# Minibinder variants against an LprI-like domain protein

The target is the lysozyme inhibitor LprI-like N-terminal domain-containing protein from Colwelliaceae.

Target sequence: MIYKKTLLALSLLYPLLMMNPAYAVKSINVCQQQTAEQLSSAAMSRCLDGVISSVDRELQTWVNLHTFNLEEKALVNGRYSALKMFKRSQSNFITYRENDCRWQYLAISPEKGANIAYKTCYVLLSKSRISTLSKIKTTNPTT

Starting minibinder sequence: MKTKYEQQQDMFLRLMDVLDDIEEAKGDKEKLEELQKQFAGIREEIKEKKLYENLEMAEILQKHVAKKIEEA

Folding the sequences together gives this model.
Amino acid sequence: MIYKKTLLALSLLYPLLMMNPAYAVKSINVCQQQTAEQLSSAAMSRCLDGVISSVDRELQTWVNLHTFNLEEKALVNGRYSALKMFKRSQSNFITYRENDCRWQYLAISPEKGANIAYKTCYVLLSKSRISTLSKIKTTNPTT
Amino acid sequence: MKTKYEQQQDMFLRLMDVLDDIEEAKGDKEKLEELQKQFAGIREEIKEKKLYENLEMAEILQKHVAKKIEEA
């Protein structure tokens, strides 16, 4: 086996790597490690913005997948109730996440750590929702 | 067109950024005074758009920046 197949595989991977920068894989733990030397609440808070962006994107991907599959099923069987309830469930999750994270902020503000408490809560609740949505079976459109 | 709830959330996130900006100013009086100037606009927007869930937070942060200016 010669270099040509390996080089083609690497060539095809470069666009994917450029589309998925290192920021997309940041976590709370990475932010804690990167900002520990600064001893700065604001530095940790700013780092968590990147983690929030990553979980928002991943959550939206799962929401879009379930929405698409439910829309396709509704077109086939003429029933829209599952799609409607999924959209309502997701809207309720967004409201719950906001309220559940905001009270933790308000309990601390204006002291240091208020932003970290909110953003950490936001990331953890979003990851839990992603985990739930990822375990629910969907139909692959190509299969 | 954002709902009232979404406008309240946007203002909350804006006020969170102000708290980080106060810390990052590190006692630089000119930076803190620039932040203090934002609160006239913030409070006016809260009143105009009726975003009153954010009013107490804005007042707390406004007092906080004023205290940091006195300590600068």
């Amino acid at each position: 086996m010669i270099y040509k197949k390996t080089l083609l595989a690497l060539s095809l991977l470069y666009p994917l790597l450029m589309m998925n920068p290192a920021y997309a894989v940041k976590s709370i733990n990475v932010c804690q490690q990167q900002t520990a030397e600064q001893l700065s609440s604001a530095a940790m808070s700013r780092c968590l913005d990147g983690v929030i962006s990553s979980v928002d994107r991943e959550l939206q991907t799962w929401v879009n997948l379930h929405t698409f599959n439910l829309e396709e099923k509704a077109l086939v069987n003429g029933r829209y109730s599952a799609l409607k309830m999924f959209k309502r469930s997701q809207s309720n999750f967004i409201t719950y996440r906001e309220n559940d994270c905001r009270w933790q902020y308000l309990a601390i503000s204006p002291e240091k750590g208020a932003n970290i408490a909110y953003k950490t809560c936001y990331v953890l609740l979003s990851k839990s929702r992603i985990s739930t949505l990822s375990k629910i079976k969907t139909t692959n459109p190509t299969t | 067109m954002k709902t009232k709830y979404e406008q309240q959330q946007d203002m909350f996130l804006r006020l969170m950024d102000v708290l980080d900006d106060i810390e990052e100013a590190k006692g630089d009086k000119e930076k803190l005074e620039e932040l203090q100037k934002q609160f006239a606009g913030i409070r006016e927007e809260i009143k105009e758009k009726k975003l009153y869930e954010n009013l107490e937070m804005a007042e707390i942060l406004q007092k906080h920046v004023a205290k940091k200016i006195e300590e600068a």

All structures and binding effects described here are computed predictions, not measurements.

## 1. D20T

Asp20, on binder helix 1, forms salt bridges with target Arg46 and Lys119, hydrogen bonds to Ser45 and Asn115, and rests against Ala42 and Arg46. With threonine here, predicted binding is sharply reduced, and the starting design remains the current lead.

The candidate has no reliable binding mode. Threonine is neutral and branched close to the backbone, so it probably cannot replace a carboxylate in this polar, positively charged site.

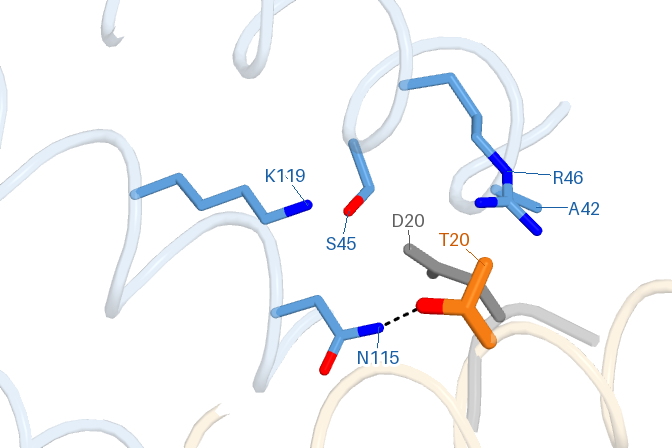
D20T beside target Ala42, Ser45, Arg46, Asn115 and Lys119, with the old side chain gray, the new one orange and target residues blue. Here and below, any dashes link polar atoms that lie close in one sampled model; the text goes by what most predictions agree on, which may be fewer bonds.

## 2. E24V/E53Y

Binder Glu24, on helix 1, touches target Ala42 and pairs with Arg46. Binder Glu53, on helix 3, holds target Arg102 through a salt bridge and a backbone hydrogen bond. The combination is computed to be highly unfavorable and is dropped.

The binder cannot be placed with confidence. Removing acidic partners of both arginines is a plausible cause, although this candidate cannot divide the blame between the edits.

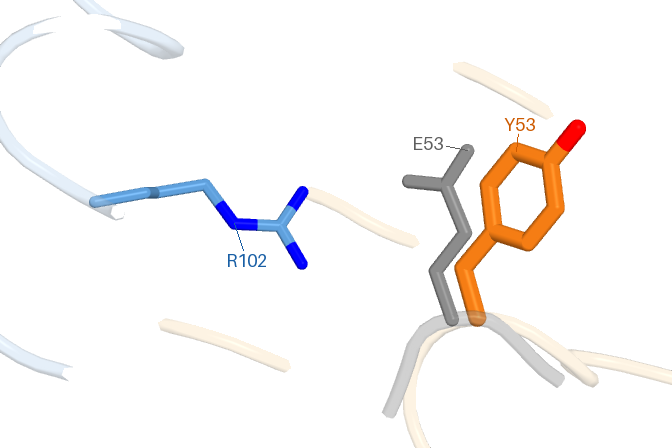
E53Y next to target Arg102.

## 3. E23D

Near the end of helix 1, binder Glu23 lies against target Ser41 and Ala42 and hydrogen bonds to their backbone. Predicted binding is essentially unchanged by aspartate, so Glu23 stays.

Asp23 keeps those backbone bonds, adds a hydrogen bond to target Ser40, and touches Ser40 and Ala42. Either acid seems able to cap the start of this target helix.

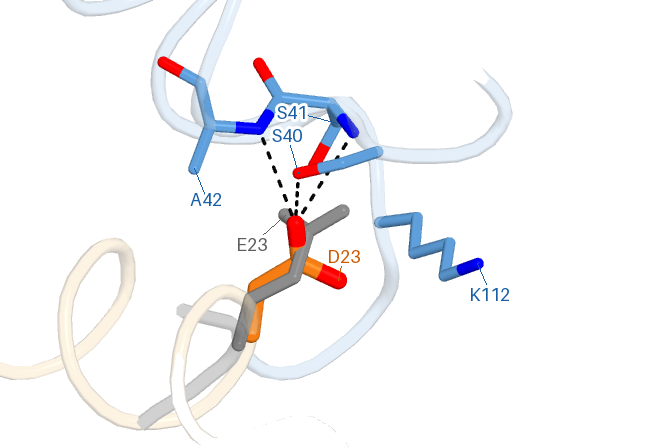
E23D with target Ser40, Ser41, Ala42 and Lys112.

## 4. E53R

This edit reverses the charge of binder Glu53, the salt-bridge partner of target Arg102. It is expected to reduce affinity greatly and is not kept.

No dependable complex emerges, likely because an attraction gives way to repulsion between arginines. Together with E24V/E53Y, this suggests that the acid at position 53 matters.

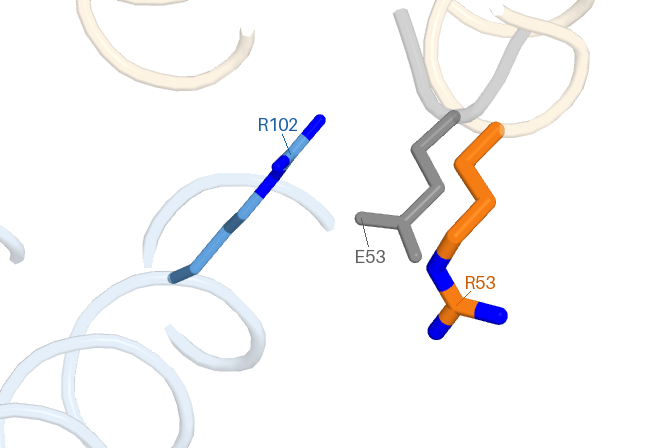
E53R laid onto the current lead's pose, near target Arg102.

## 5. F12V/D20Q

On helix 1, binder Phe12 nestles against target Arg102, Tyr105 and Tyr118, while binder Asp20 bridges target Arg46 and Lys119. Changing both is predicted to be severely damaging, and the current lead stands.

The model gives no trustworthy placement. Valine presumably covers less surface than the aromatic ring, and glutamine lacks aspartate's charge. Given the D20T result, the edit at position 20 might be enough to explain the loss, so the cost of F12V is unknown.

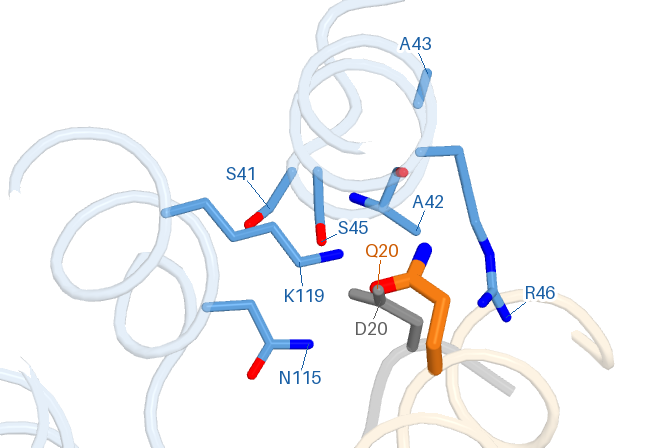
D20Q overlaid on the current lead's pose, among target residues including Ser45, Arg46, Asn115 and Lys119.

## 6. Y5R

Binder Tyr5, early in helix 1, leans on target Thr95 and Glu98. Arginine is predicted to boost binding substantially, and this candidate becomes the current lead.

Arg5 still touches Thr95 and now forms a salt bridge with Glu98. A helical turn away, binder Gln9 gains a hydrogen bond to target Arg102. The benefit probably comes from giving the target's carboxylate an oppositely charged partner in place of a neutral ring.

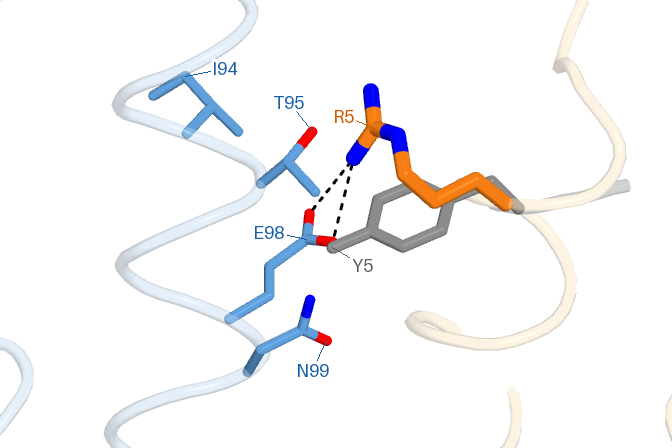
Y5R facing target Ile94, Thr95, Glu98 and Asn99.

## 7. R5N

Asparagine replaces binder Arg5, which contacts target Thr95 and pairs with Glu98. Predicted binding is reduced, so arginine is carried forward.

Asn5 makes no persistent contact with the target. It is neutral and apparently too short to span the gap, which supports a role for both reach and charge here.

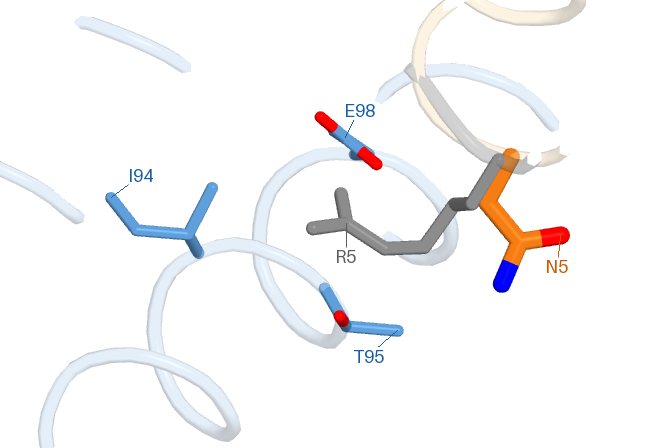
R5N with target Ile94, Thr95 and Glu98.

## 8. L61S

Binder Leu61, on helix 3, only grazes target Tyr105, Ser109 and Pro110. Serine is computed to be unfavorable, and leucine stays.

Ser61 has no lasting target contact, and the changes extend to helix 1. Binder Met16 loses its backbone hydrogen bond to target Asn115 and its contact with Lys119, while binder Leu19 comes away from target Tyr105. Leu61 may therefore act as a support that positions other interface side chains.

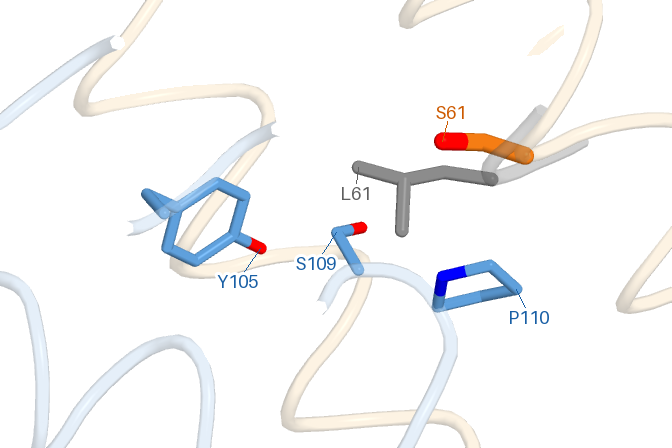
L61S near target Tyr105, Ser109 and Pro110.

## 9. M16Q/Q38R

Binder Met16, midway along helix 1, sits among target Tyr105, Asn115, Tyr118 and Lys119, with a backbone hydrogen bond to Asn115. Binder Gln38, on helix 2, has no regular target partner. The pair of edits is predicted to diminish binding greatly and is discarded.

The binder docks differently, with Gln16 against target Arg57 and hydrogen bonded to target Thr61. Binder Arg38 makes no consistent contact. A polar amide may suit the tyrosine-lined site poorly, making M16Q the likelier cause, though it is not tested alone.

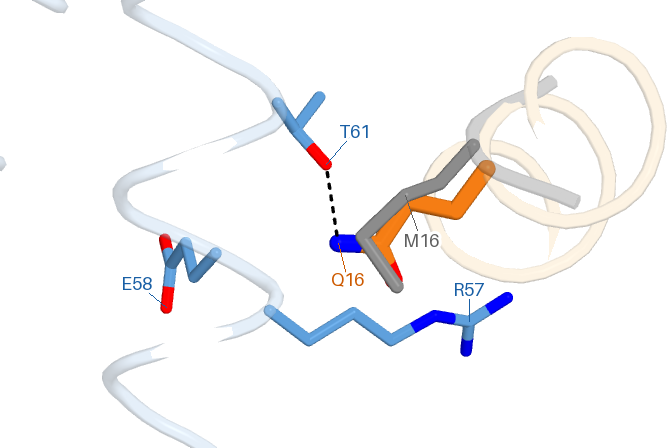
M16Q with the old binder laid onto the new pose, beside target Arg57, Glu58 and Thr61.

## 10. L19E

Binder Leu19, on helix 1, makes nonpolar contact with target Tyr105 and Pro110. Glutamate is predicted to be tolerated, without displacing the current lead.

Glu19 hydrogen bonds to Tyr105. Nearby contacts shift: binder Glu24 settles against target Arg46, binder His64 leaves target Pro110, and binder Asp20 approaches the like-charged target Asp49. The gains and losses may roughly cancel.

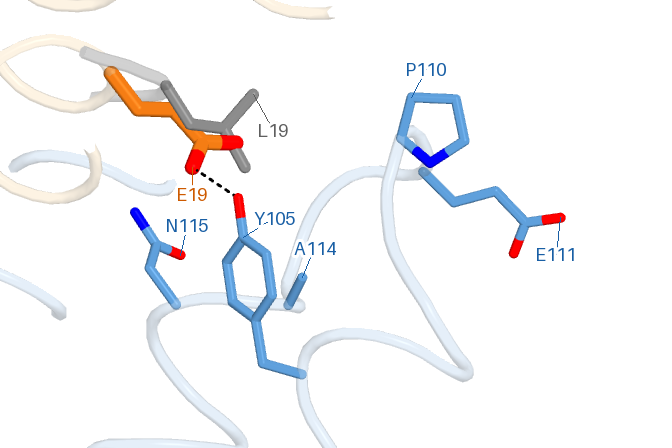
L19E among target Tyr105, Pro110, Glu111, Ala114 and Asn115.

## 11. L19K

The same binder leucine, beside target Tyr105 and Pro110, now becomes lysine. Predicted binding is about the same, and Leu19 is retained.

Lys19 runs along target Tyr105, Pro110 and Asn115 and hydrogen bonds to the backbone of Pro110 and Glu111. Its hydrocarbon stem likely stands in for leucine. Tolerance of either charge suggests a partly solvent-exposed position.

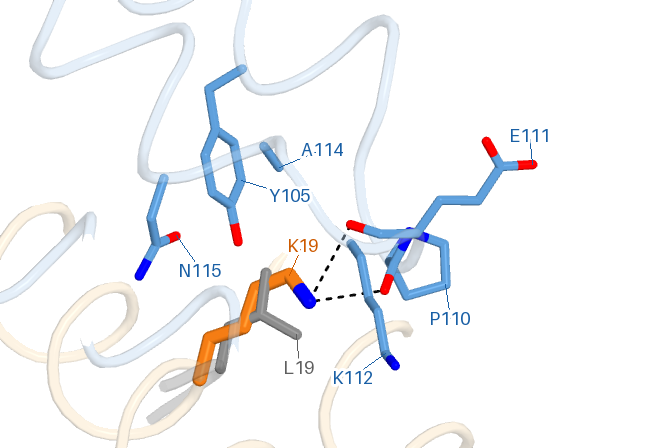
L19K alongside target Tyr105, Pro110, Glu111, Lys112, Ala114 and Asn115.

## 12. D21A

Binder Asp21, on helix 1, forms a salt bridge with target Arg46. Trimming it to alanine is computed to be neutral, leaving the current lead in place.

Ala21 scarcely reaches Arg46, and binder Leu19 picks up contact with target Asn115. The lost bridge is probably redundant, since binder Asp17, Asp20 and Glu24 also lie near that arginine.

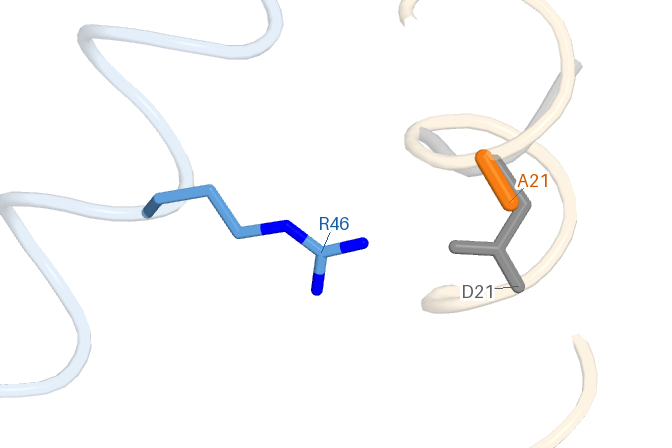
D21A opposite target Arg46.

## 13. M16L/L19S

Binder Met16 fills the space between target Tyr105, Asn115, Tyr118 and Lys119, and binder Leu19 touches target Tyr105 and Pro110. These edits leave predicted binding effectively unchanged, and neither is adopted.

Leu16 reproduces methionine's contacts, including the backbone hydrogen bond, while Ser19 hydrogen bonds to Asn115. The contrast with M16Q/Q38R suggests that position 16 needs a hydrophobic side chain more than methionine itself, although both candidates carry a second edit.

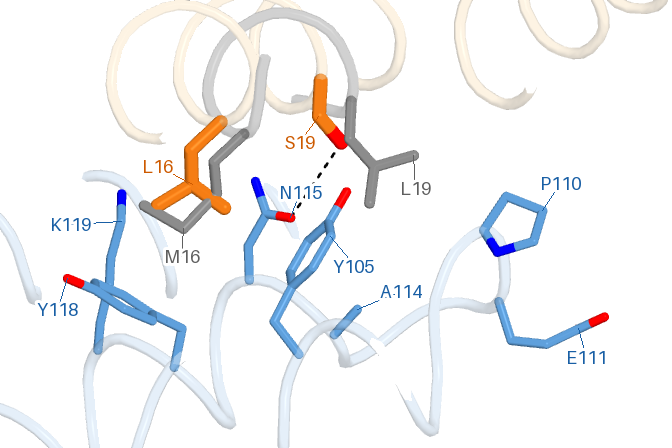
M16L/L19S amid target residues including Tyr105, Pro110, Asn115, Tyr118 and Lys119.

## 14. K26E/A40P

Binder Lys26 lies in the loop after helix 1 and binder Ala40 in helix 2, and neither consistently touches the target. Together the edits are expected to enhance affinity, so both join Y5R in the current lead.

Glu26 just brushes target Lys112, and Pro40 stays out of the interface. Reversing the charge near a lysine could ease repulsion, while proline could alter the shape of helix 2. These sparse contacts do not explain the gain, and neither edit can be credited alone.

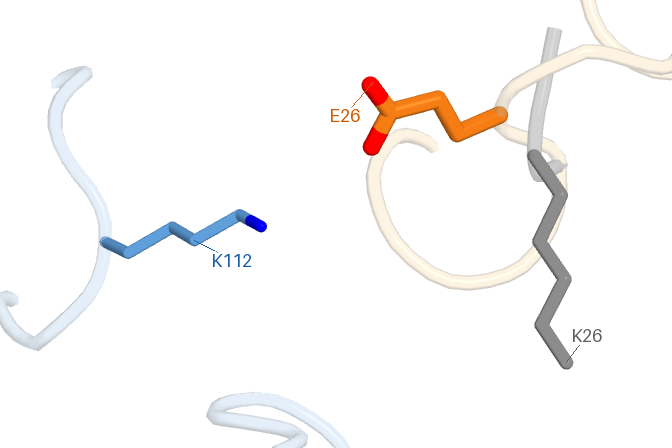
K26E near target Lys112.

## 15. M57E

Binder Met57, on helix 3, rests on target Tyr105. Predicted binding is improved with glutamate, which is added to the current lead.

Glu57 hydrogen bonds to target Tyr105 and Ser109 and lies against Tyr105 and Leu106. It seems to suit this mixed surface because its methylene groups preserve packing while its carboxylate can accept bonds from hydroxyl groups.

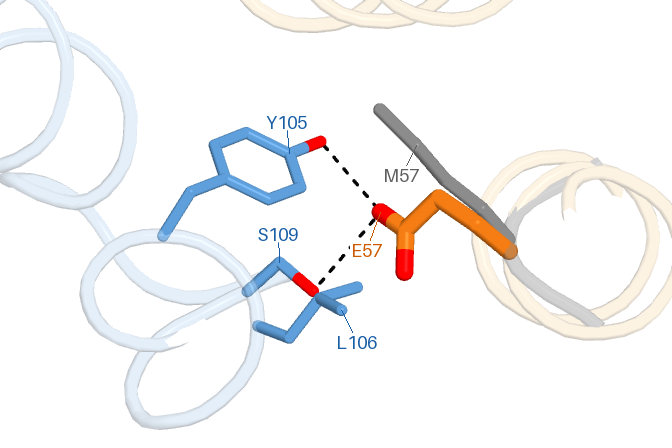
M57E with target Tyr105, Leu106 and Ser109.

## 16. E26D

In the current lead's model, binder Glu26 now forms a salt bridge with target Lys112. Shortening it to aspartate has little computed effect on binding, and Glu26 stays.

Asp26 keeps the charge but holds no stable target contact. The direct bridge therefore appears to be worth little, as is common for exposed ion pairs between loops.

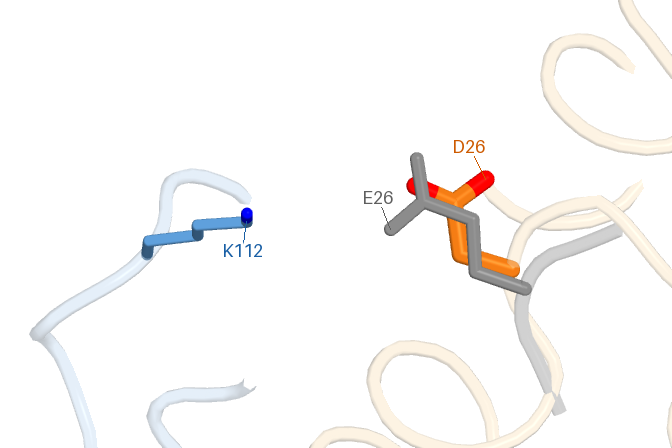
E26D and target Lys112.

## 17. E23H

Binder Glu23 now hydrogen bonds to target Ser41 and the backbone of Ser41 and Ala42, and also touches Lys112. Histidine is predicted to be tolerated but is not taken forward.

His23 instead bonds to the backbone of target Pro110 while staying against Lys112, and binder Leu61 gains contact with Pro110. These interactions may compensate for the lost helix cap.

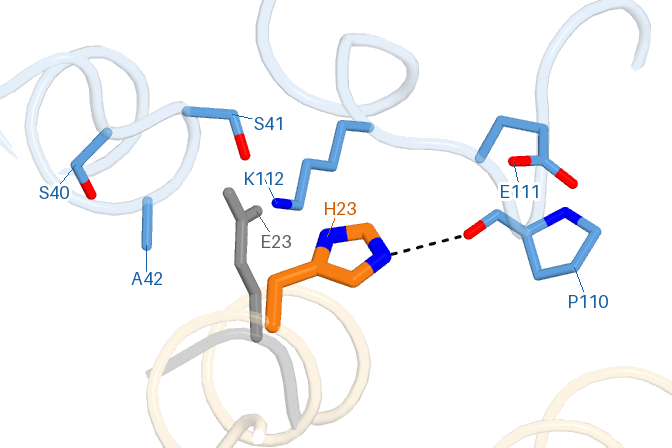
E23H with target Ser40, Ser41, Ala42, Pro110, Glu111 and Lys112.

## 18. H64F

Binder His64, on helix 3, sits against target Pro110. With phenylalanine, expected affinity hardly moves, so histidine remains.

Phe64 makes the same contact, and binder Arg5 regains a contact with target Thr95. Either flat ring seems adequate against the proline, with no evident need for histidine's nitrogens.

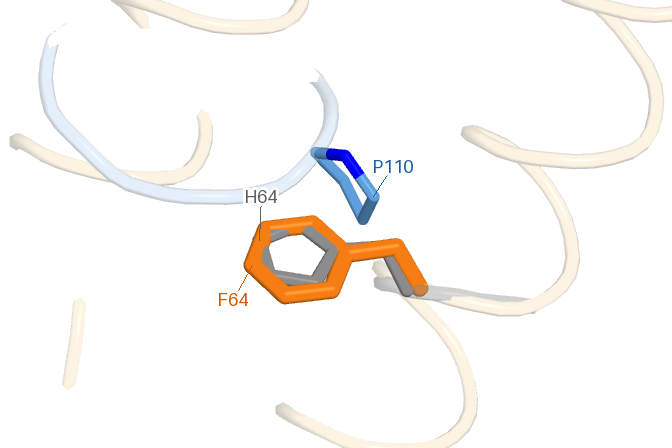
H64F against target Pro110.

## 19. L19V/E26V

Valine replaces both binder Leu19, which touches target Tyr105 and Pro110, and binder Glu26, which pairs with target Lys112. Predicted binding is roughly unchanged, and the current lead is kept.

Val19 contacts target Asn115, binder Asp20 loses its packing against that residue, and Val26 finds no steady partner. The result fits a permissive position 19 and suggests that even the negative charge at position 26 is dispensable.

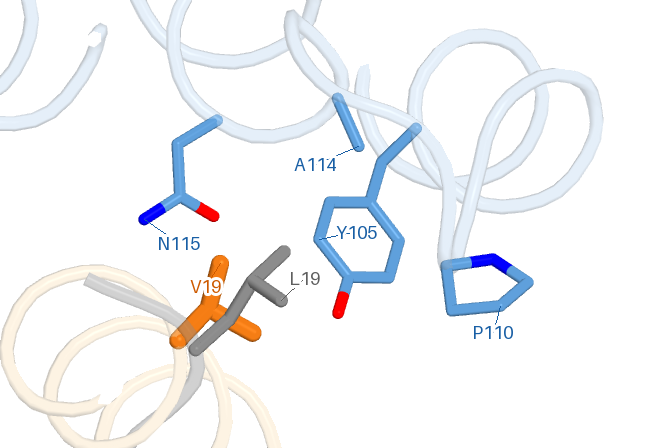
L19V near target Tyr105, Pro110, Ala114 and Asn115.

## The best design and what the target favors

The top-ranked design is candidate 15, carrying Y5R/K26E/A40P/M57E. Its interface is modelled with confidence, and its predicted binding is greatly improved over the start.

Final sequence: MKTKREQQQDMFLRLMDVLDDIEEAEGDKEKLEELQKQFPGIREEIKEKKLYENLEEAEILQKHVAKKIEEA

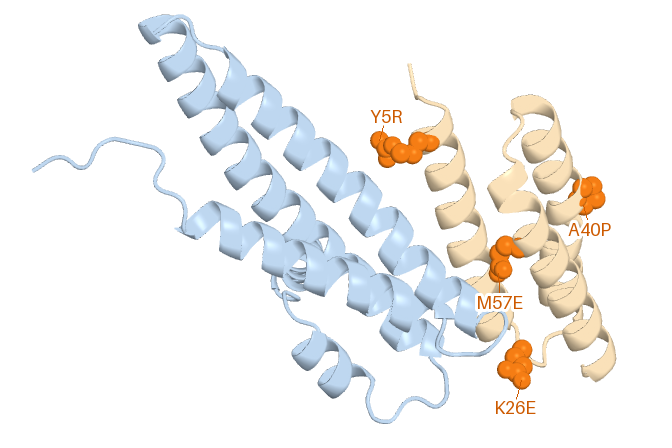
The whole final complex, with the target pale blue, the binder pale orange and the Y5R/K26E/A40P/M57E side chains as orange spheres.

The predictions favor a binder with well-placed charges around a hydrophobic center. On the binder, that means aspartate at position 20 for target Arg46 and Lys119, glutamate at 53 for target Arg102, and a long, positive arginine at 5 for target Glu98. Glutamate is also preferred to methionine at 57, where it reaches target Tyr105 and Ser109.

At the center, the favored designs present Phe12 and either methionine or leucine at 16 to target Tyr105 and Tyr118, though the evidence for both positions comes from paired edits. Binder Leu61 appears worth keeping as a support despite its slight direct contact.

Binder positions 19, 21, 23, 26 and 64 accept the alternatives tried against the lead with little predicted cost, even when a salt bridge disappears, and the separate role of Pro40 is unresolved. The predictions argue against neutralizing Asp20, reversing the charge of Glu53, putting a short neutral residue at 5, or introducing a polar side chain at 61 and probably at 16.